Swapping residues in an antibody Fv against a YicC-like protein

The target is a YicC-like N-terminal domain-containing protein from Cytophagales, possibly just one domain of it: MNERLPFTTDVNDFDYASGLLSLQGQQLFLQMEVKDGFTEAPKTDLQEITIQLHQLEKVVLKSNFFRVKLILYTNDLKVAKQVPGYQNNVIKLKIPKKQAINAKKLAAELQLGISEIQLRNAQRNRTNS

The starting Fv, numbered sequentially along each chain, is: VH: QVQLQESGPGLVAPSQSLSITCTVSGFSLTRSFINWVRQPPGKGLEWLGMIRADGDTAYNSALKSRLSISKDNSKSQVFLKMNSLHTDDTARYYCARVLKDSLSYWGQGTTLTVSS VL: DIVLTQSPASLSASVGETVTITCRASGNVDGYLAWYQQKQGKSPQLLVYYADNLADGVPSRFSGSGSGTQYSLKINSLQPEDFGSYYCQHSYDNSVTFGGGTKLEIK

The predicted pose of the binder on its target:
Amino acid sequence: MNERLPFTTDVNDFDYASGLLSLQGQQLFLQMEVKDGFTEAPKTDLQEITIQLHQLEKVVLKSNFFRVKLILYTNDLKVAKQVPGYQNNVIKLKIPKKQAINAKKLAAELQLGISEIQLRNAQRNRTNS
Amino acid sequence: QVQLQESGPGLVAPSQSLSITCTVSGFSLTRSFINWVRQPPGKGLEWLGMIRADGDTAYNSALKSRLSISKDNSKSQVFLKMNSLHTDDTARYYCARVLKDSLSYWGQGTTLTVSS
Amino acid sequence: DIVLTQSPASLSASVGETVTITCRASGNVDGYLAWYQQKQGKSPQLLVYYADNLADGVPSRFSGSGSGTQYSLKINSLQPEDFGSYYCQHSYDNSVTFGGGTKLEIK
């Protein structure tokens, strides 16, 4: 039973994207669409984006009075470009404040998986030298 | 074009209630957080409260017992209600839209005078 | 609630000077601090968000800095249009709070 976490992104001053986020194994799934910020009418079909954990350098969860943000730092601009509203190699997902506990849980799972991959890569680099 | 415009009664007697309307255009209230801020004559800014996109509200703790914020998404209107007015509530009242976790767009404000 | 203390409360300066306004928080606000400019008789306008990001259309002579509990707004080479009041504001934790303001006057 995978929890799906609702999110939005700012695409530009006029458009936003909304969707659902889930982690399954070593894959982060985003199901999302771009919408008009005023009418909320869809501008794109539903997009399904898969990000491999080995394509992430780190994940940061930030929270303030207004919202929770899940910030994904990718290791490749081509990875971030898949997601409407990316900024350089960074994907910023706004999470409703009501979902803060679930966002914290997901962020911890992501960070653990990323750290495990980084540890394996560091071990390979030592044996190759 | 993002716009916010406040409208209110202008003059109200002490102990009565205030209702100020913020009418917005150029964005949807179903996706936006609207904050209320006031400024007494010659003084600083005081945050009053916020209504979130989903309708949840938060209030300045010192004023919470007297404040109510609501909205009508279909009319693009946000309402500030304040009960038990004092002369100290005389101020210019602003509504503001949150973007970048900051009060990015402000209305022109409307002046409320509380006087007998 | 976190209290913001701005200093100075008022400041006189000449066109072309550089000024710094400070904002001290009674607790950590983790960079969730904004600066606003308010000209006489006008609504406040956002200058800086997230401590050091300039809002769209704000001249590069403005800059914000700081972290934790200490924040500053710097205005290089003051112009006549920069005179007015300045407010810091945090949006950390469970509240929004403004500083007491700084009035910047022409000398």

All structures and outcomes below come from a structural model, so they are predictions that no experiment has checked.

1. The first design combines heavy R31I, heavy F33D and light Y32P. In the parent, heavy R31 lies against target Y16 and E40, heavy F33 against F66, and light Y32 along K62, S63 and N64. Predicted binding is much weaker, and the start remains the parent. The model cannot place the variant reliably. Losing two aromatic rings and a long arginine probably removes too much contact surface, though no single swap can be blamed.

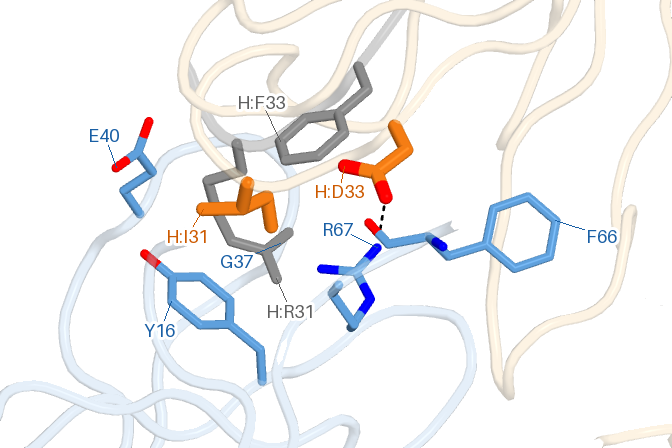
Heavy R31I and F33D near target Y16, E40 and F66, with old side chains gray, new ones orange and target residues blue. In every panel, a dashed line is a polar contact in that particular model; the text goes by what most predictions agree on, which may be fewer bonds.

2. Next come heavy T30H, heavy V98M and light N94Y. Heavy T30 hydrogen-bonds to target E40, heavy V98 rests on F66, and light N94 grazes F65. The modelled interaction gets far weaker, so none is kept. No trustworthy binding arrangement emerges. All three replacements are larger, which makes crowding a plausible cause.

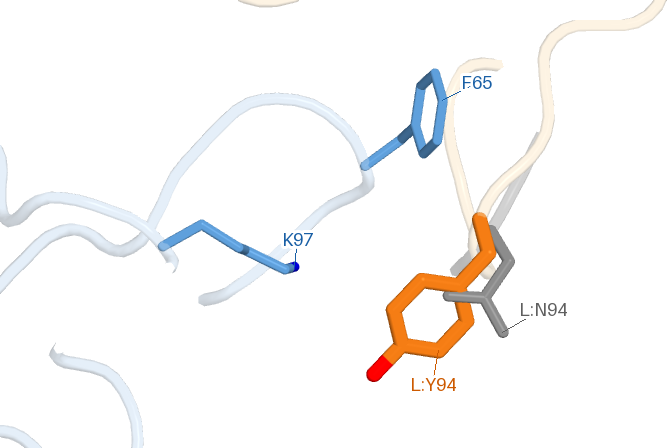
Light N94Y near target F65 and K97, with the variant overlaid on the parent's pose.

3. This design makes heavy S28N, heavy D101I and light S95N. Heavy S28 hydrogen-bonds to target E40, and light S95 brushes F65. Heavy D101, in CDR-H3, hydrogen-bonds to N64 and forms salt bridges with R67 and K69. Predicted binding drops sharply and the parent stays. The pose is too uncertain to read, but D101I is the natural suspect, since isoleucine can neither pair with those positive charges nor hydrogen-bond through its side chain.

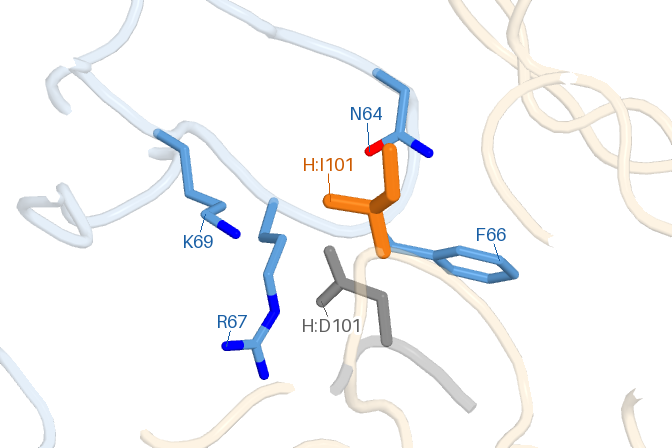
Heavy D101I beside target N64, F66, R67 and K69.

4. Heavy F33W goes in with light Y50T and N94L. Heavy F33 contacts target F66, light Y50 hydrogen-bonds to K69, and light N94 only skims F65. Predicted binding is greatly reduced, and the set is discarded. Again the complex has no dependable pose. Tryptophan may be too bulky beside F66, or threonine too short to reach K69.

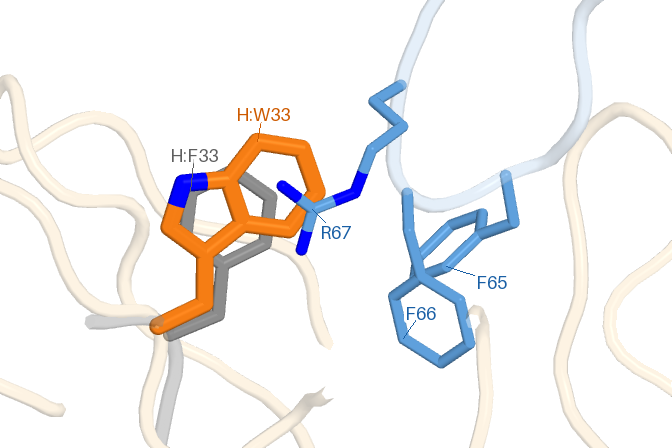
Heavy F33W near target F65, F66 and R67.

5. Light D93E is tested alone. This CDR-L3 aspartate makes a backbone-to-backbone hydrogen bond with target F65. Predicted binding is essentially unchanged, so the parent keeps D93. Glutamate makes the same bond, while light V96 loses touch with F66. A main-chain bond can survive a change of side chain, and here the extra length finds no new partner.

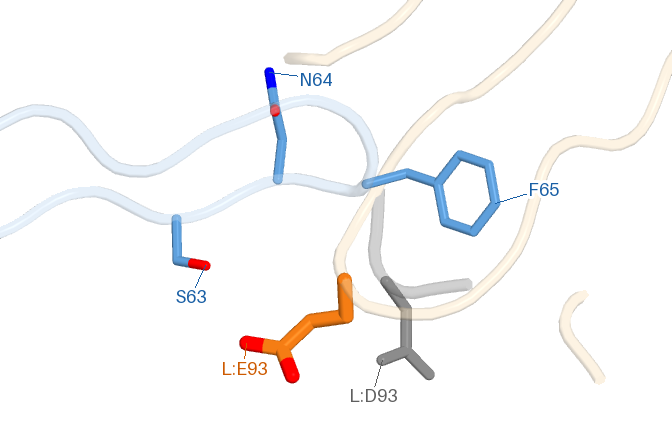
Light D93E next to target S63, N64 and F65.

6. Light N94G removes a side chain that hardly reaches target F65. The modelled interaction stays about as strong, and the swap is not adopted. Glycine is just as marginal a contact, and heavy F33 picks up R67. The asparagine side chain apparently contributes little in this parent.

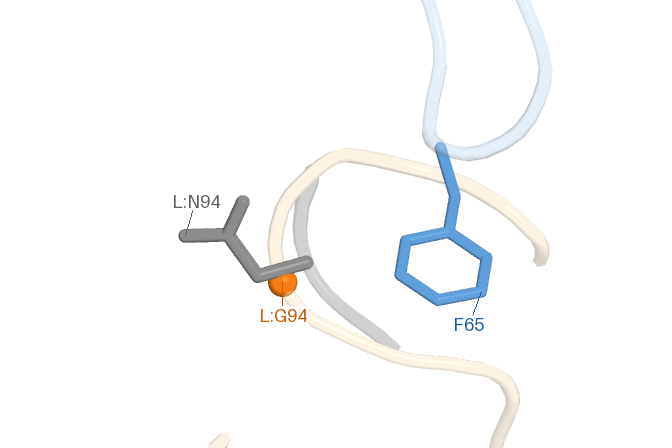
Light N94G beside target F65.

7. Here the swaps are heavy F27L, heavy D101E and light S95Q. Heavy F27 and light S95 are fringe contacts with target F38 and F65, respectively, while heavy D101 engages N64, R67 and K69. Predicted binding holds steady, and the parent is retained. Heavy E101 keeps the N64 hydrogen bond and R67 salt bridge and leans on F66 and R67, but lacks the bridge to K69. The other two remain peripheral. Keeping the negative charge probably explains why this swap is tolerated.

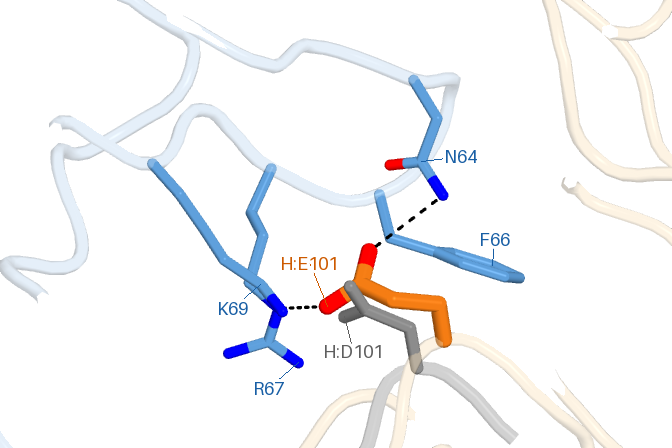
Heavy D101E among target N64, F66, R67 and K69.

8. Light V96L changes a CDR-L3 residue that sits against both target F65 and F66. Predicted binding is stronger, and this design becomes the parent. Leucine touches the same two rings, while light Y32 gives up its contact with S63. With no new partner to explain the gain, the likely reason is that one more carbon fills the hydrophobic space around the phenylalanines more snugly.

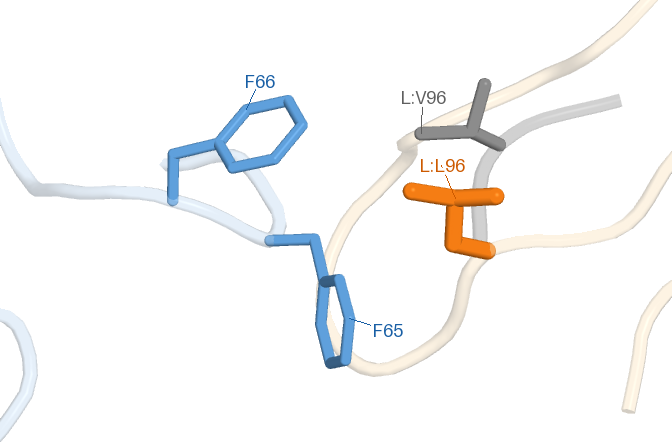
Light V96L against target F65 and F66.

9. Three swaps now fall in CDR-L3: light S91P, N94G and S95H. Light S91 shares a backbone hydrogen bond with target F65 and contacts F66, whereas N94 skims F65 and K97, and S95 skims F65. The modelled interaction becomes much weaker, leaving design 8 as the parent. The model finds no convincing pose. N94G was neutral earlier, so suspicion falls on the other two, especially proline, which restricts the backbone and could distort the loop where it bonds to F65.

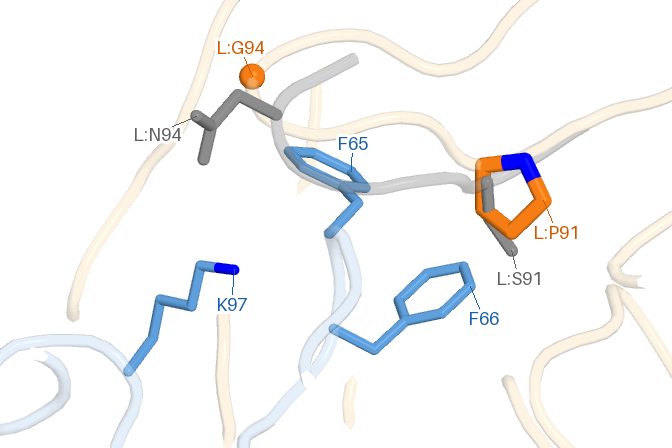
Light S91P and N94G near target F65, F66 and K97.

10. Heavy S32N and R52Y are combined with light D93E. Heavy S32 has no stable contact, and heavy R52 hydrogen-bonds to the backbone of target F65 and F66 and touches K97. Light D93 bonds through its backbone to F65 and K97. Predicted binding is improved, and all three carry forward.

Heavy N32 still has no steady partner. Heavy Y52 keeps the F65 bond and lies against F66. Light E93 adds a hydrogen bond to S63 and a salt bridge with K97, and light D30 now pairs with K62. Aromatic packing and extra charge pairing could both help, but D93E was neutral alone in design 5, so the credit belongs to the combination.

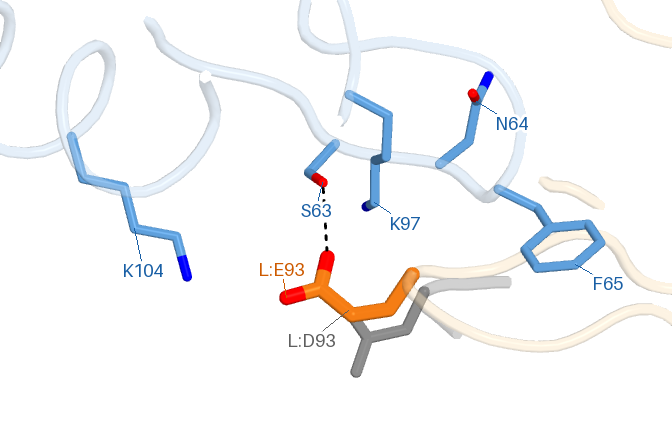
Light D93E with target S63, N64, F65, K97 and K104.

11. Heavy L99E alters a CDR-H3 position with no lasting target contact. There is no real change in predicted binding, and the parent keeps leucine. Glutamate also makes no steady contact, so the added charge presumably has nothing within reach to pair with.

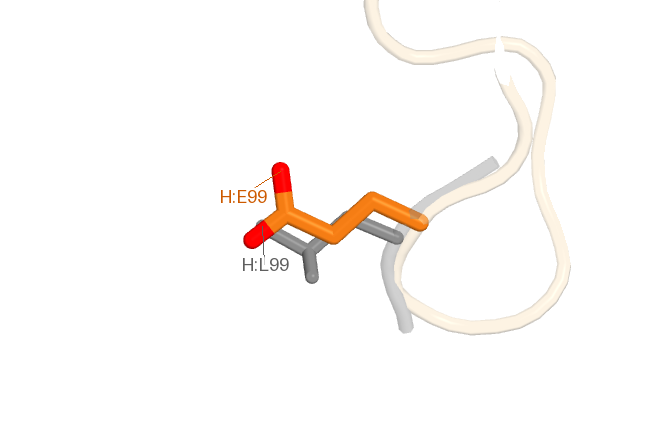
Heavy L99E, with no target residue close enough to be drawn.

12. Heavy R31V replaces a CDR-H1 arginine that stretches across target Y16, G37 and E40 and hydrogen-bonds to the G37 backbone. The modelled interaction gets weaker, so arginine stays. Valine reaches only Y16. Heavy S28 takes up contact with E40, but light E93 loses its bond to S63. A short nonpolar side chain seems unable to match arginine's reach and hydrogen bonding.

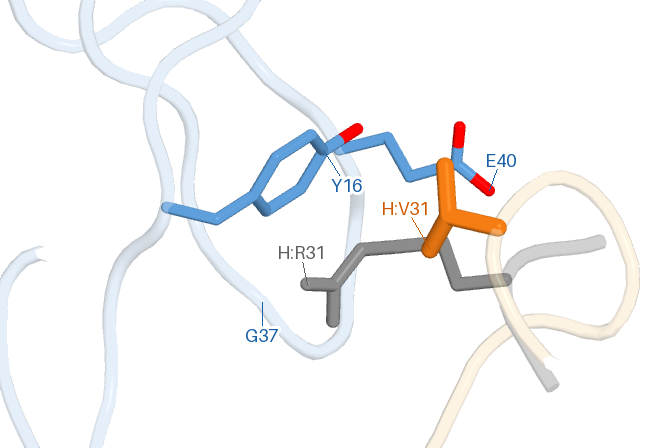
Heavy R31V near target Y16, G37 and E40.

13. This design brings together heavy T30P, light S91D and light L96M. Heavy T30 hydrogen-bonds to target E40, light S91 bonds to the F65 backbone and touches F66, and light L96 meets both rings. Predicted binding is reduced, and none carries forward. Light D91 and M96 preserve their contacts, but heavy P30 has none. Heavy R31 also loses its G37 bond, although heavy S28 gains one to E40. A disturbed CDR-H1 may be responsible, as may a charge placed beside F66.

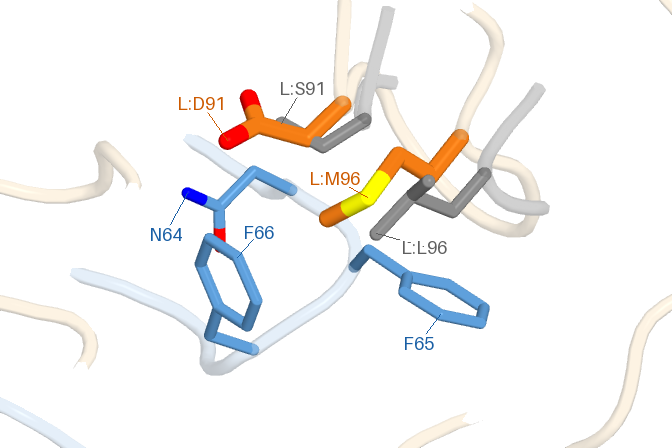
Light S91D and L96M near target N64, F65 and F66.

14. The swaps are heavy R31I, heavy D101N and light E93S. Heavy R31 spans target Y16, G37 and E40; heavy D101 contacts N64 and F66 and bridges to R67 and K69; light E93 bonds to S63, F65 and K97. Predicted binding is far weaker, and design 10 remains the parent.

Heavy I31 touches only Y16, and light S93 merely grazes F65 and K97. Heavy N101 keeps N64 and F66 but loses both salt bridges, and the bridge from light D30 to K62 disappears too. Heavy S28 and T30 gain contact with E40. Removing three charged side chains together probably costs far more than that recovers.

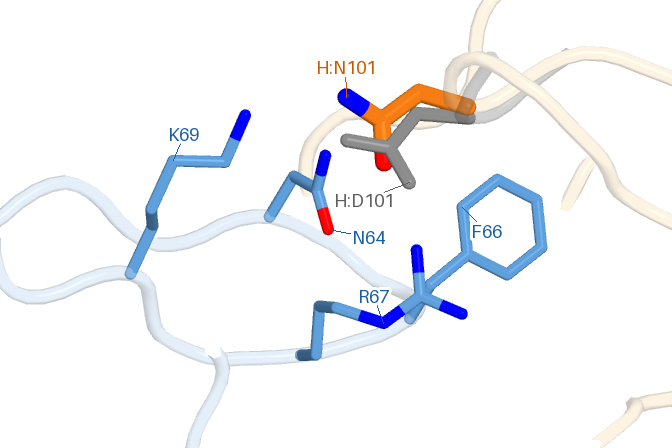
Heavy D101N beside target N64, F66, R67 and K69.

15. Heavy F33H and A53P are joined by light G31D. Heavy F33 rests against target F66, and the other two have no consistent contact. The modelled interaction gets stronger, making this the new parent. Heavy H33 still lies against F66 and also hydrogen-bonds to its backbone, while light Y32 gains contact with K62. Heavy P53 and light D31 remain without steady partners. A compact ring that can hydrogen-bond plausibly suits this spot, though the other swaps may help by shaping their loops.

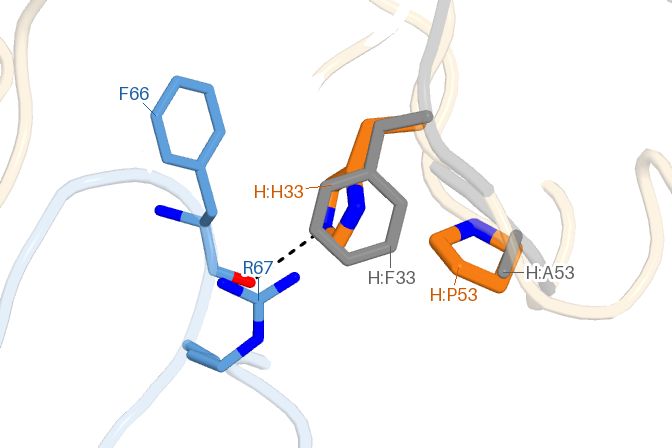
Heavy F33H and A53P near target F66 and R67.

16. Heavy R31Y is tried alone. The arginine contacts target Y16 and E40 and bonds to the G37 backbone. Predicted binding is weaker, so the parent stands. Tyrosine keeps both contacts and hydrogen-bonds to Y16 and K35, but misses G37. Across the interface, light Y32 shifts from K62 to S63, light E93 loses its backbone bond to S63, and light N94 loses a bond to K97. As with valine, losing the G37 bond and the positive charge near E40 may unsettle the wider fit.

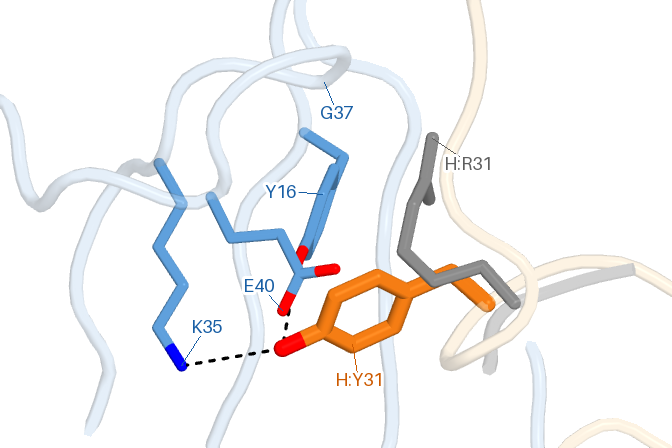
Heavy R31Y among target Y16, K35, G37 and E40.

17. Heavy Y52W and D56Q accompany light E93D. Heavy Y52 bonds to the backbone of target F65 and touches F66 and K97, and heavy D56 brushes K98. Light E93 hydrogen-bonds to S63, F65 and K97 and forms a salt bridge with K104. Predicted binding is reduced, and the swaps are dropped.

Heavy W52 lies on F65 and K97 and bonds to the F66 backbone instead, while heavy Q56 settles against K98. Light D93 keeps its backbone bonds to F65 and K97 and bridges to K97, but loses S63 and K104. The shorter acid may matter more here than in design 5, though the heavy swaps could equally be responsible.

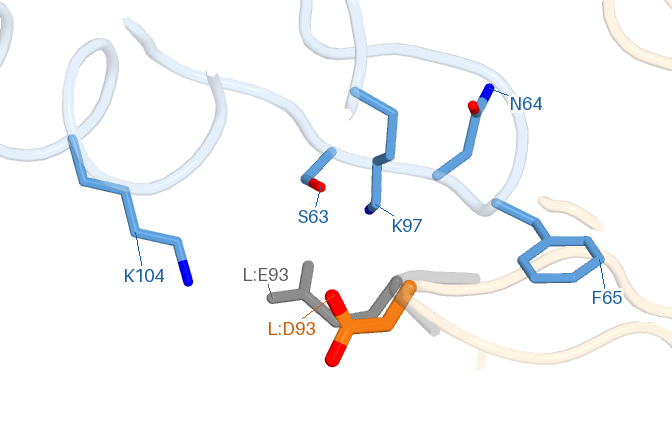
Light E93D near target S63, N64, F65, K97 and K104.

Design 15 is the best overall, with a confidently modelled interface and much stronger predicted binding than the start. It carries heavy S32N, F33H, R52Y and A53P, and light G31D, D93E and V96L.

Its sequence is: VH: QVQLQESGPGLVAPSQSLSITCTVSGFSLTRNHINWVRQPPGKGLEWLGMIYPDGDTAYNSALKSRLSISKDNSKSQVFLKMNSLHTDDTARYYCARVLKDSLSYWGQGTTLTVSS VL: DIVLTQSPASLSASVGETVTITCRASGNVDDYLAWYQQKQGKSPQLLVYYADNLADGVPSRFSGSGSGTQYSLKINSLQPEDFGSYYCQHSYENSLTFGGGTKLEIK

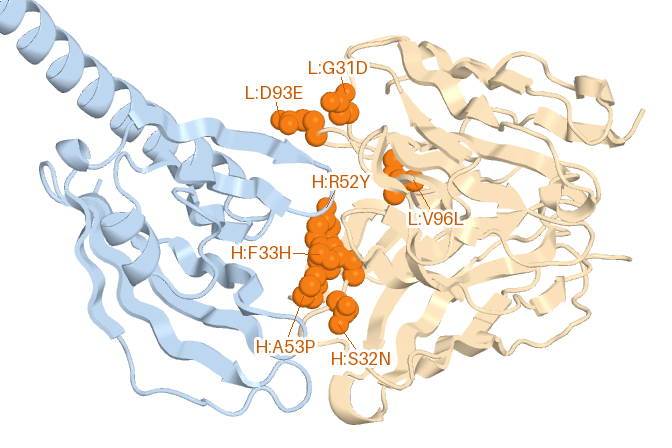
The whole final complex, with the target pale blue, the binder pale orange and side chains that differ from the start as orange spheres.

The predictions favor a binder that closely encloses target F65 and F66. Heavy W47, M50, A58 and V98 supply nonpolar surface, and leucine does better than valine at light 96. Rings that can also hydrogen-bond, heavy H33 and Y52, appear to suit this loop's exposed backbone, although each arrived with other swaps. Light 91 and 93 hold F65 through their own backbones.

Around that core, the model prefers acids facing the target's positive charges: heavy D101 for R67 and K69, heavy D54 for K98, light D30 for K62, and light E93 for K104. At the Y16, G37 and E40 patch, it favors arginine at heavy 31, with heavy T30 hydrogen-bonding to E40.

The predictions argue against replacing heavy R31, and an added charge with no partner brings no gain. Less certainly, since these swaps came in groups, avoid uncharged residues at heavy 101, aspartate or tryptophan at heavy 33, bulky residues at light 94, and proline at heavy 30, light 32 or light 91.